Fitting a helical minibinder to a response regulator receiver domain

A binder to this site must cover exposed hydrophobic side chains while accommodating the acidic groups and loop backbone beside them. Burying nonpolar surface is favorable, but burying a polar group without a partner is costly. The target is a response regulator receiver domain-containing protein from Belnapia rosea, and the binder has 72 residues. Every structure and effect on binding described here comes from computation, not experiment.

Target sequence: MPRRILVIEDEAFIAMLMEDTLLEAGYEVLTANNGETALRLAQSVSRLTAVVTGIDLSGGMTGQAVIRSLRQTMPGLPVVVVTGFHPSAREADLRGIGGPTTRLEKPVAPEALLAGLAEVLADPHSRACRQLRRTRAAPSNDGSAW

Starting binder: RRLSRAEVREAWRRMMEIHDEVEREALASGSPEAIAGVAYAWAGGRPAAPESRLTLRAYRRRLRRLERRFSR

Predicted complex (target, then binder):
């Protein structure tokens, strides 16, 4: 069963480093440089294990908005947020975001990234395989093929 | 084309050094807006203040130079 991580990072070099770190650790990796692309990639797969995302993403969509959208169909989706904002900053506010979430401050070493990921994956409320379970409000889109 | 484990670690280390260099320069400038710009270097986005944008630009320029060292 593939452990598939979606990386959302608008700085290409940082995204490459995160991808290589996760690939070396044995994950499959999808990479997006903006929120809209991230949502399309997530819809193209039947399952995501977790998401690693920044906050301010290209195209005006925030990481929080991406998390909320993904969690509409995957409520327990584990998320690691990587940001340079201080924990008290308004831009880093993750209250009400739902699901297993942890925040890492940049700069992030490879070991810290992997540890943060392991933390959210170990959360008992983690439900990476719930993409097929739809809310009753969703119009009958079963885009979870694959 | 994939970076080796050693190369990934070195790239992360050098990226952290770039952040520290830009932060020290912003602090030395005495400009609160330049200092605030450091947060955007990691968070992404576009700061409104000109001095914040200059800080972000300095970071991104250095990062592109670092990237070239690992892309050859």
């Amino acid at each position: 069963m593939p452990r598939r991580i979606l990386v959302i990072e608008d700085e290409a070099f940082i995204a490459m480093l995160m991808e290589d770190t996760l690939l070396e650790a044995g994950y499959e990796v999808l990479t997006a440089n903006n929120g809209e692309t991230a949502l399309r990639l997530a819809q193209s797969v039947s399952r995501l294990t977790a998401v690693v995302t920044g906050i301010d993403l290209s195209g005006g969509m925030t990481g929080q908005a991406v998390i909320r959208s993904l969690r509409q169909t995957m409520p327990g989706l584990p998320v690691v947020v990587v940001t340079g904002f201080h924990p008290s900053a308004r831009e880093a506010d993750l209250r009400g975001i739902g699901g297993p979430t942890t925040r890492l401050e940049k700069p992030v070493a490879p070991e810290a990234l992997l540890a943060g990921l392991a933390e959210v994956l170990a959360d008992p409320h983690s439900r990476a395989c719930r993409q097929l379970r739809r809310t009753r409000a969703a119009p009958s889109n079963d885009g979870s093929a694959w | 084309r994939r970076l080796s484990r050693a190369e990934v670690r070195e790239a992360w280390r050098r990226m952290m050094e770039i952040h520290d260099e830009v932060e020290r320069e912003a602090l030395a400038s005495g400009s609160p807006e330049a200092i605030a710009g450091v947060a955007y270097a990691w968070a992404g986005g576009r700061p409104a203040a000109p001095e914040s944008r200059l800080t972000l630009r300095a970071y991104r320029r250095r990062l592109r130079r670092l990237e070239r060292r690992f892309s050859r």

The binder's first helix lies against target I14, L17 and the loop around P107. Its second meets target D56, F85 and K106, and its third covers target F13. All mutations are in the binder, and each trial is made from, and compared with, the best design so far.

1. A11W/W42T enlarges an alanine that touches target L17 and shrinks a tryptophan that rests on target I14 and K106. As I read the prediction, the pair is a large loss for binding. No reliable pose emerges. Crowding at 11 or lost packing at 42 could be responsible.

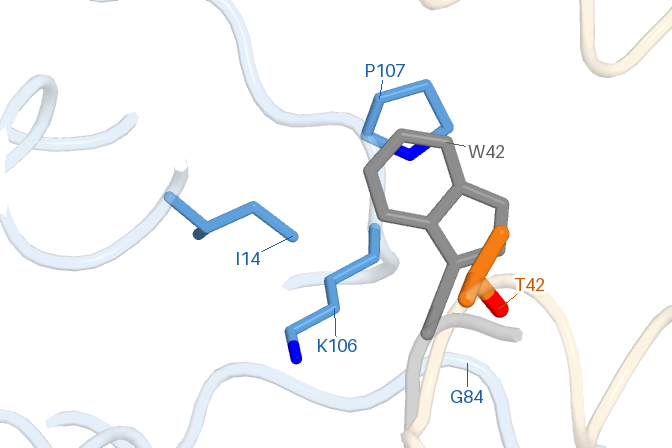
W42T near target I14, G84, K106 and P107, with the old side chain gray, the new one orange and target residues blue. In every panel, a dashed line is a polar contact in that particular model; the text follows the consensus of the predictions, so the two can differ.

2. A43H replaces an alanine that touches target F85 and shares a backbone hydrogen bond with target D56. With this mutation, the predicted association seems to hold. Histidine leans on D56 without the hydrogen bond or the F85 contact, perhaps an even trade. Alanine stays.

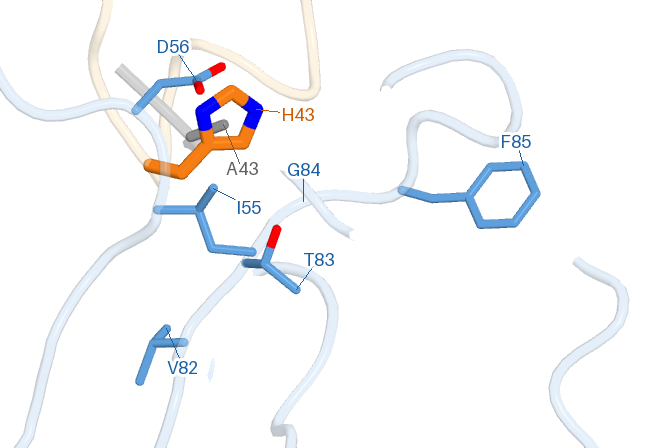
A43H beside target D56, T83, G84 and F85.

3. R9A/W42L/E67R changes an arginine with no lasting target contact, the tryptophan on target I14 and K106, and a glutamate against target F13. This binder roughly matches the best design so far in predicted binding and is not kept. L42 retains only K106, while R67 reaches target A12, F13 and M16. Tryptophan appears dispensable at 42, although opposing effects may cancel.

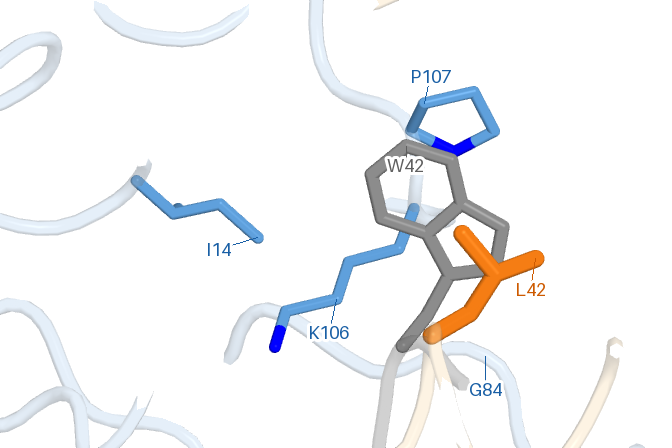
W42L near target I14, G84, K106 and P107.

4. A11F puts an aromatic ring in place of the methyl group touching target L17. Carrying it, the modelled complex appears far less stable, and its pose is uncertain. This single change suggests that a ring cannot fit where the helices approach closely.

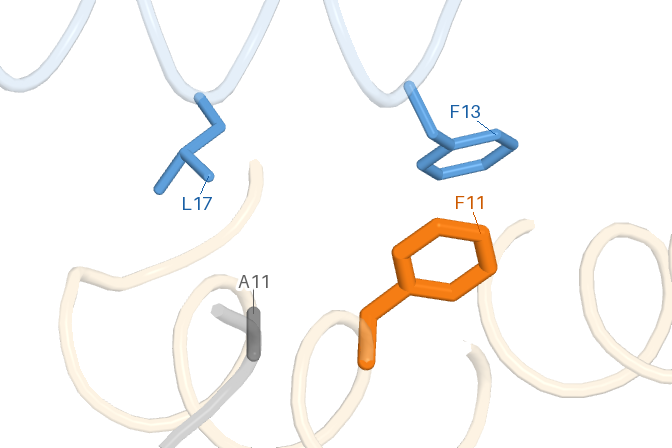
A11F beside target F13 and L17.

5. A11L gives the same alanine, next to target L17, a branched aliphatic side chain. I read the computed result as a loss for binding, though milder than with phenylalanine. Again there is no dependable pose. Leucine suits the nonpolar surroundings chemically, so size is the likely obstacle.

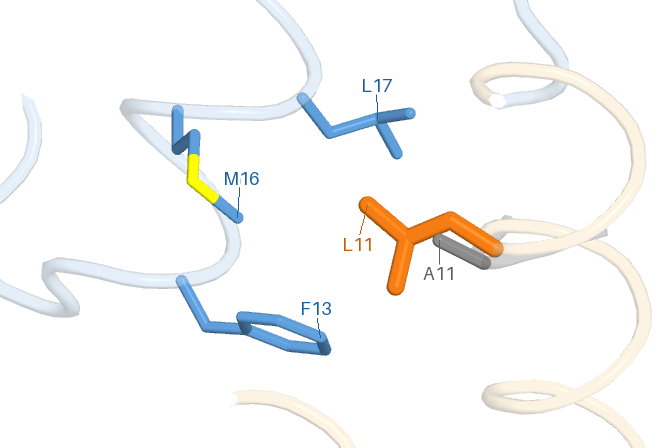
A11L beside target F13, M16 and L17.

6. E67Y replaces the glutamate lying against target F13. With tyrosine, the predicted association seems to improve greatly, and the mutation is carried forward. Y67 covers target A12, F13 and M16, a nonpolar patch that plausibly prefers a ring to a carboxylate. R67 reaches the same residues in trial 3 without a net gain, so reach alone may not suffice. Elsewhere, the backbone of binder L3 gains a hydrogen bond to target D20 and binder V8 meets target P110, while binder A11 leaves target L17 and binder W12 leaves target M18.

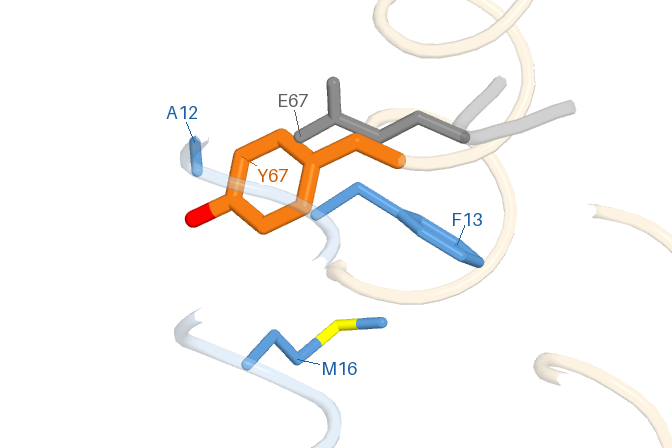
E67Y beside target A12, F13 and M16.

7. R2I/V8R/L63H alters an arginine hydrogen-bonded to the backbone of target L23, a valine on target D20 and P110, and a leucine on target E11 and F13. This binder falls far short of the best design so far in predicted binding. It has no trustworthy pose. Placing polar groups at two packing positions may be costly, as may losing the hydrogen bond, but the effects cannot be separated.

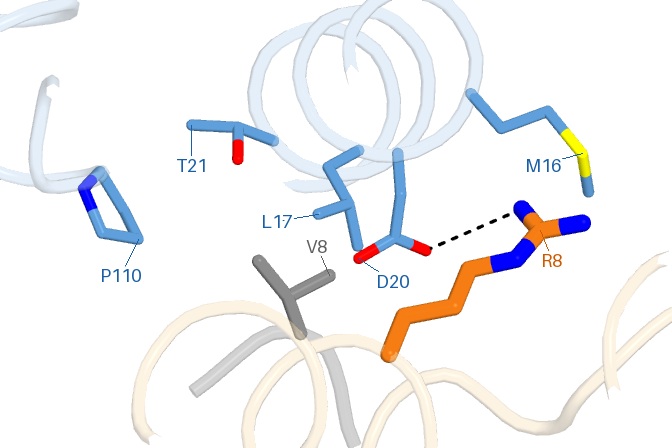
V8R among target M16, L17, D20, T21 and P110.

8. A43Y enlarges the alanine touching target F85. Carrying tyrosine here, the modelled complex appears less stable. Y43 contacts target G84 instead, and binder L63 picks up target I14. Since histidine also loses F85, larger side chains seem to sit differently against this loop, with tyrosine apparently recovering less in exchange.

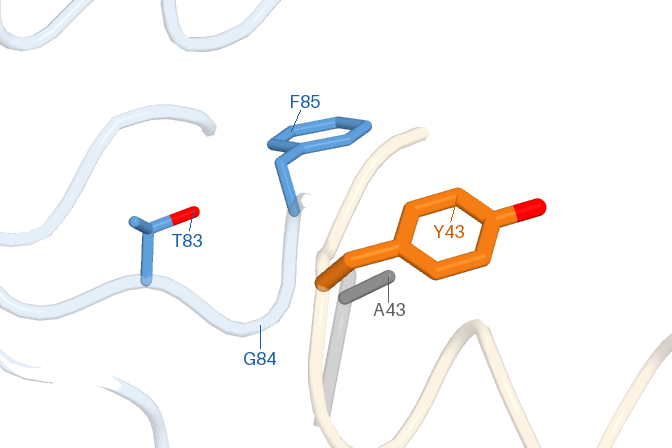
A43Y beside target T83, G84 and F85.

9. A11N/L66N introduces amides at two positions that now both touch target F13. The prediction, as I see it, is a large loss for binding. No pose can be assigned with confidence. An aromatic ring offers amides little compensation for shedding water, and asparagine may also be too large at 11.

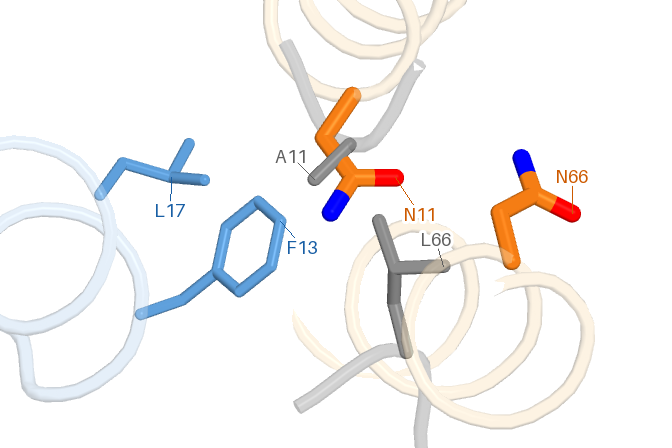
A11N/L66N near target F13 and L17.

10. W12D replaces a tryptophan that contacts target L17, V108, A109 and P110 and donates a hydrogen bond to the V108 backbone. With aspartate, the predicted association seems to deteriorate sharply, leaving no reliable pose. A short, charged side chain can neither cover this nonpolar surface nor donate that bond, which suggests that W12 is an anchor.

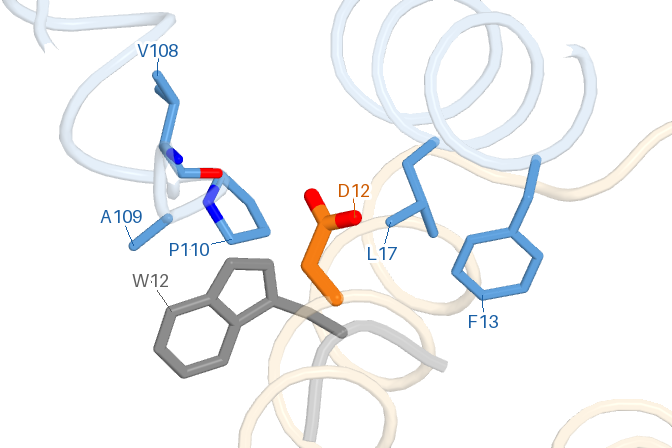
W12D, overlaid on the earlier design's pose, with target F13, L17, V108, A109 and P110.

11. A11F/M16I changes the alanine against target F13 and the binder methionine against target P107. This variant greatly underperforms the best design so far in predicted binding, and its placement is uncertain. A11F alone has a similar effect in trial 4, so little can be learned about isoleucine at 16.

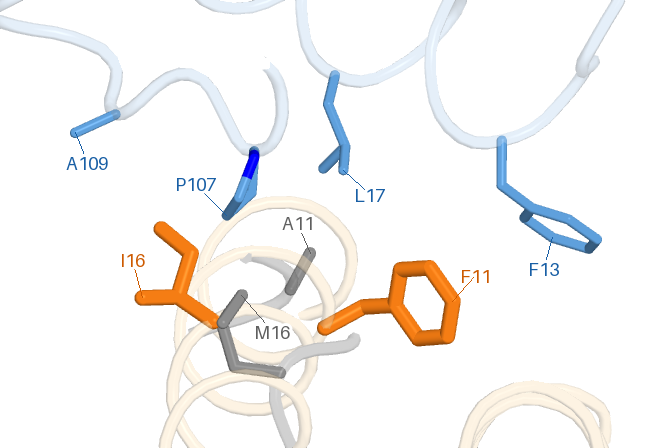
A11F/M16I near target F13, L17, P107 and A109.

12. G44D/L66V changes a loop glycine that grazes target D56 and a leucine on target F13. Carrying both, the modelled complex appears far less stable and lacks a dependable pose. D44 could repel D56 or strain the loop, while valine is shorter than leucine and less suited to a helix. Either mutation might account for the result.

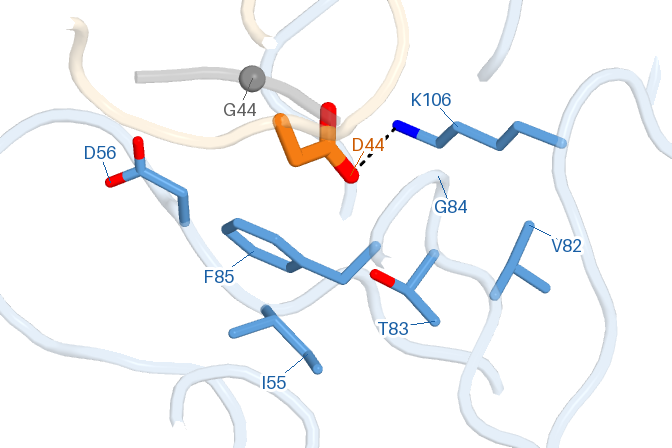
G44D near target I55, D56, T83, G84, F85 and K106.

13. V8L/M16F enlarges the valine on target D20 and P110 and the binder methionine on target P107. To my reading, the pair is a predicted gain for binding, and both are kept. L8 lies on target L17 and D20, while F16 spreads across target P107, V108 and A109. Binder W12 trades its V108 contacts for a hydrogen bond to target T21, and binder R9 loses a salt bridge to target E111. Broader nonpolar coverage probably outweighs the losses, though neither mutation is tested alone.

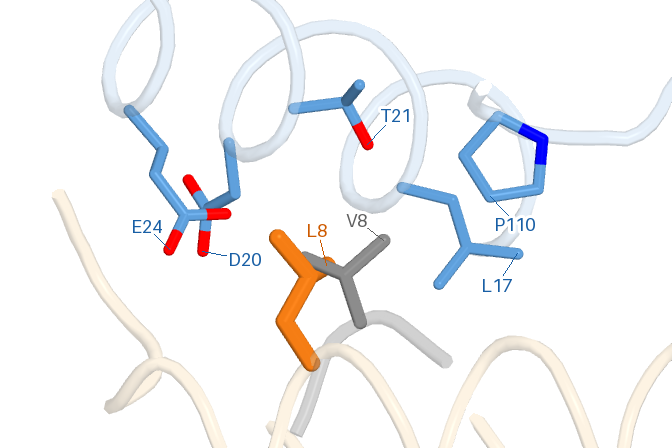
V8L among target L17, D20, T21, E24 and P110.

14. A36L/W42L/A43S changes three residues in the second helix. A36 has no lasting target contact, and W42 now touches target I14, M18, V82 and K106 through V108. A43 touches target T83 and F85 and shares backbone hydrogen bonds with target I55 and D56. With these mutations, the predicted association seems to improve, and all are carried forward. L36 makes no steady contact either. L42 rests on target G84 and K106, hydrogen-bonding to K106 through its own backbone. S43 keeps the D56 bond and adds bonds to T83 and the backbone of G84 and F85, although binder G45 loses its bond to D56. A small hydroxyl plausibly satisfies this loop without crowding it, but the credit belongs to the set.

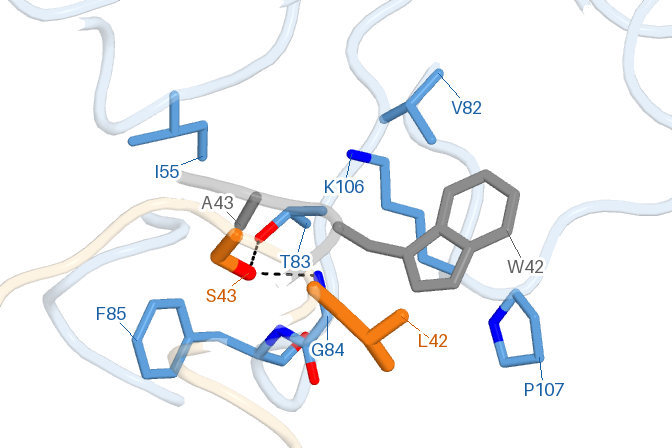
A43S/W42L near target I55, T83, G84, F85, K106 and P107.

15. R46Q/L66I/Y67E alters a loop arginine with no lasting target contact, the leucine on target F13, and the tyrosine on target A12, F13 and M16. This binder underperforms the best design so far in predicted binding. Q46 makes no steady contact and I66 still touches F13, but E67 misses M16. Binder S43 also loses its hydrogen bonds to target D56 and F85. Given trial 6, removing the tyrosine is the likeliest cause.

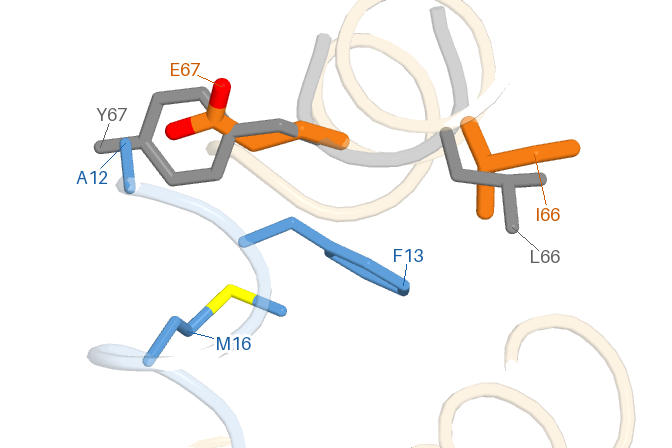
Y67E/L66I beside target A12, F13 and M16.

16. R2Y/L63F/Y67F changes the arginine on target L23, the leucine on target E11, F13 and I14, and the tyrosine on target A12, F13 and M16. Carrying these mutations, the modelled complex appears far less stable. No reliable pose remains to explain why. A ring at 63 may crowd F13, but the result does not establish that position 67 needs its hydroxyl.

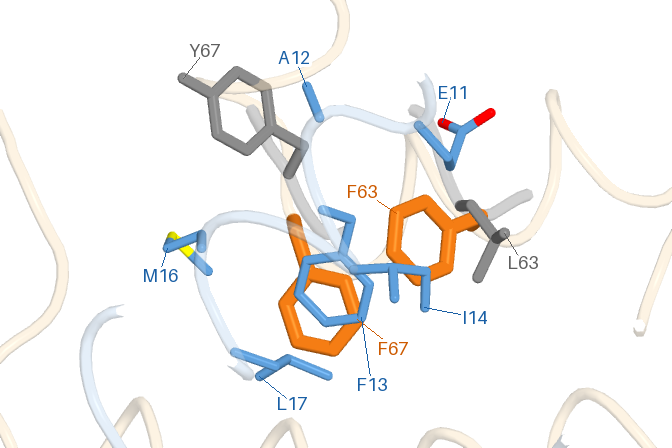
Y67F/L63F, overlaid on the earlier design's pose, with target E11, A12, F13, I14, M16 and L17.

The best design overall comes from trial 14 and carries V8L/M16F/A36L/W42L/A43S/E67Y. Its interface is modelled with confidence, and it is predicted to bind far better than the starting binder.

Final binder: RRLSRAELREAWRRMFEIHDEVEREALASGSPEAILGVAYALSGGRPAAPESRLTLRAYRRRLRRLYRRFSR

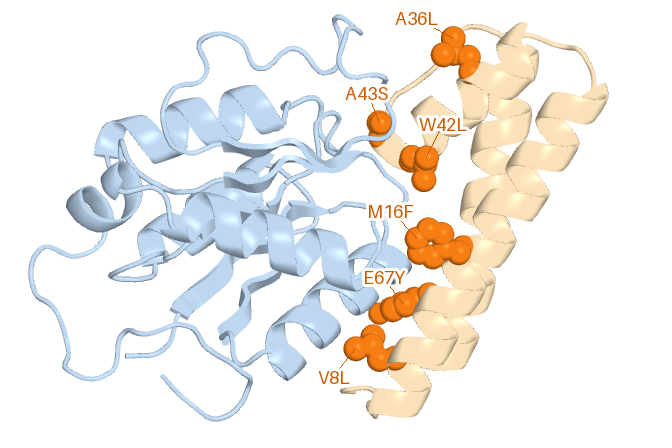
The final complex, with the target pale blue, the binder pale orange and side chains that differ from the start as orange spheres.

For this target, the predictions favor nonpolar coverage of two patches. Around target F13, they favor binder L63, L66 and F70 together with tyrosine at 67, the clearest single gain. Across target L17 and P107 through P110, they favor tryptophan at binder position 12, flanked by M15 and the jointly introduced L8 and F16.

Polar contacts border these patches. Binder R1 and R5 form salt bridges with target E19 and E24. Near target D56 and T83 through F85, the favored combination is serine at binder position 43 with leucine at 42.

The predictions argue against enlarging binder A11, putting aspartate at 12 or tyrosine at 43, and returning to glutamate at 67. Polar replacements at 8, 63 and 66 and an acid at 44 also look risky, although that evidence comes only from combined mutations.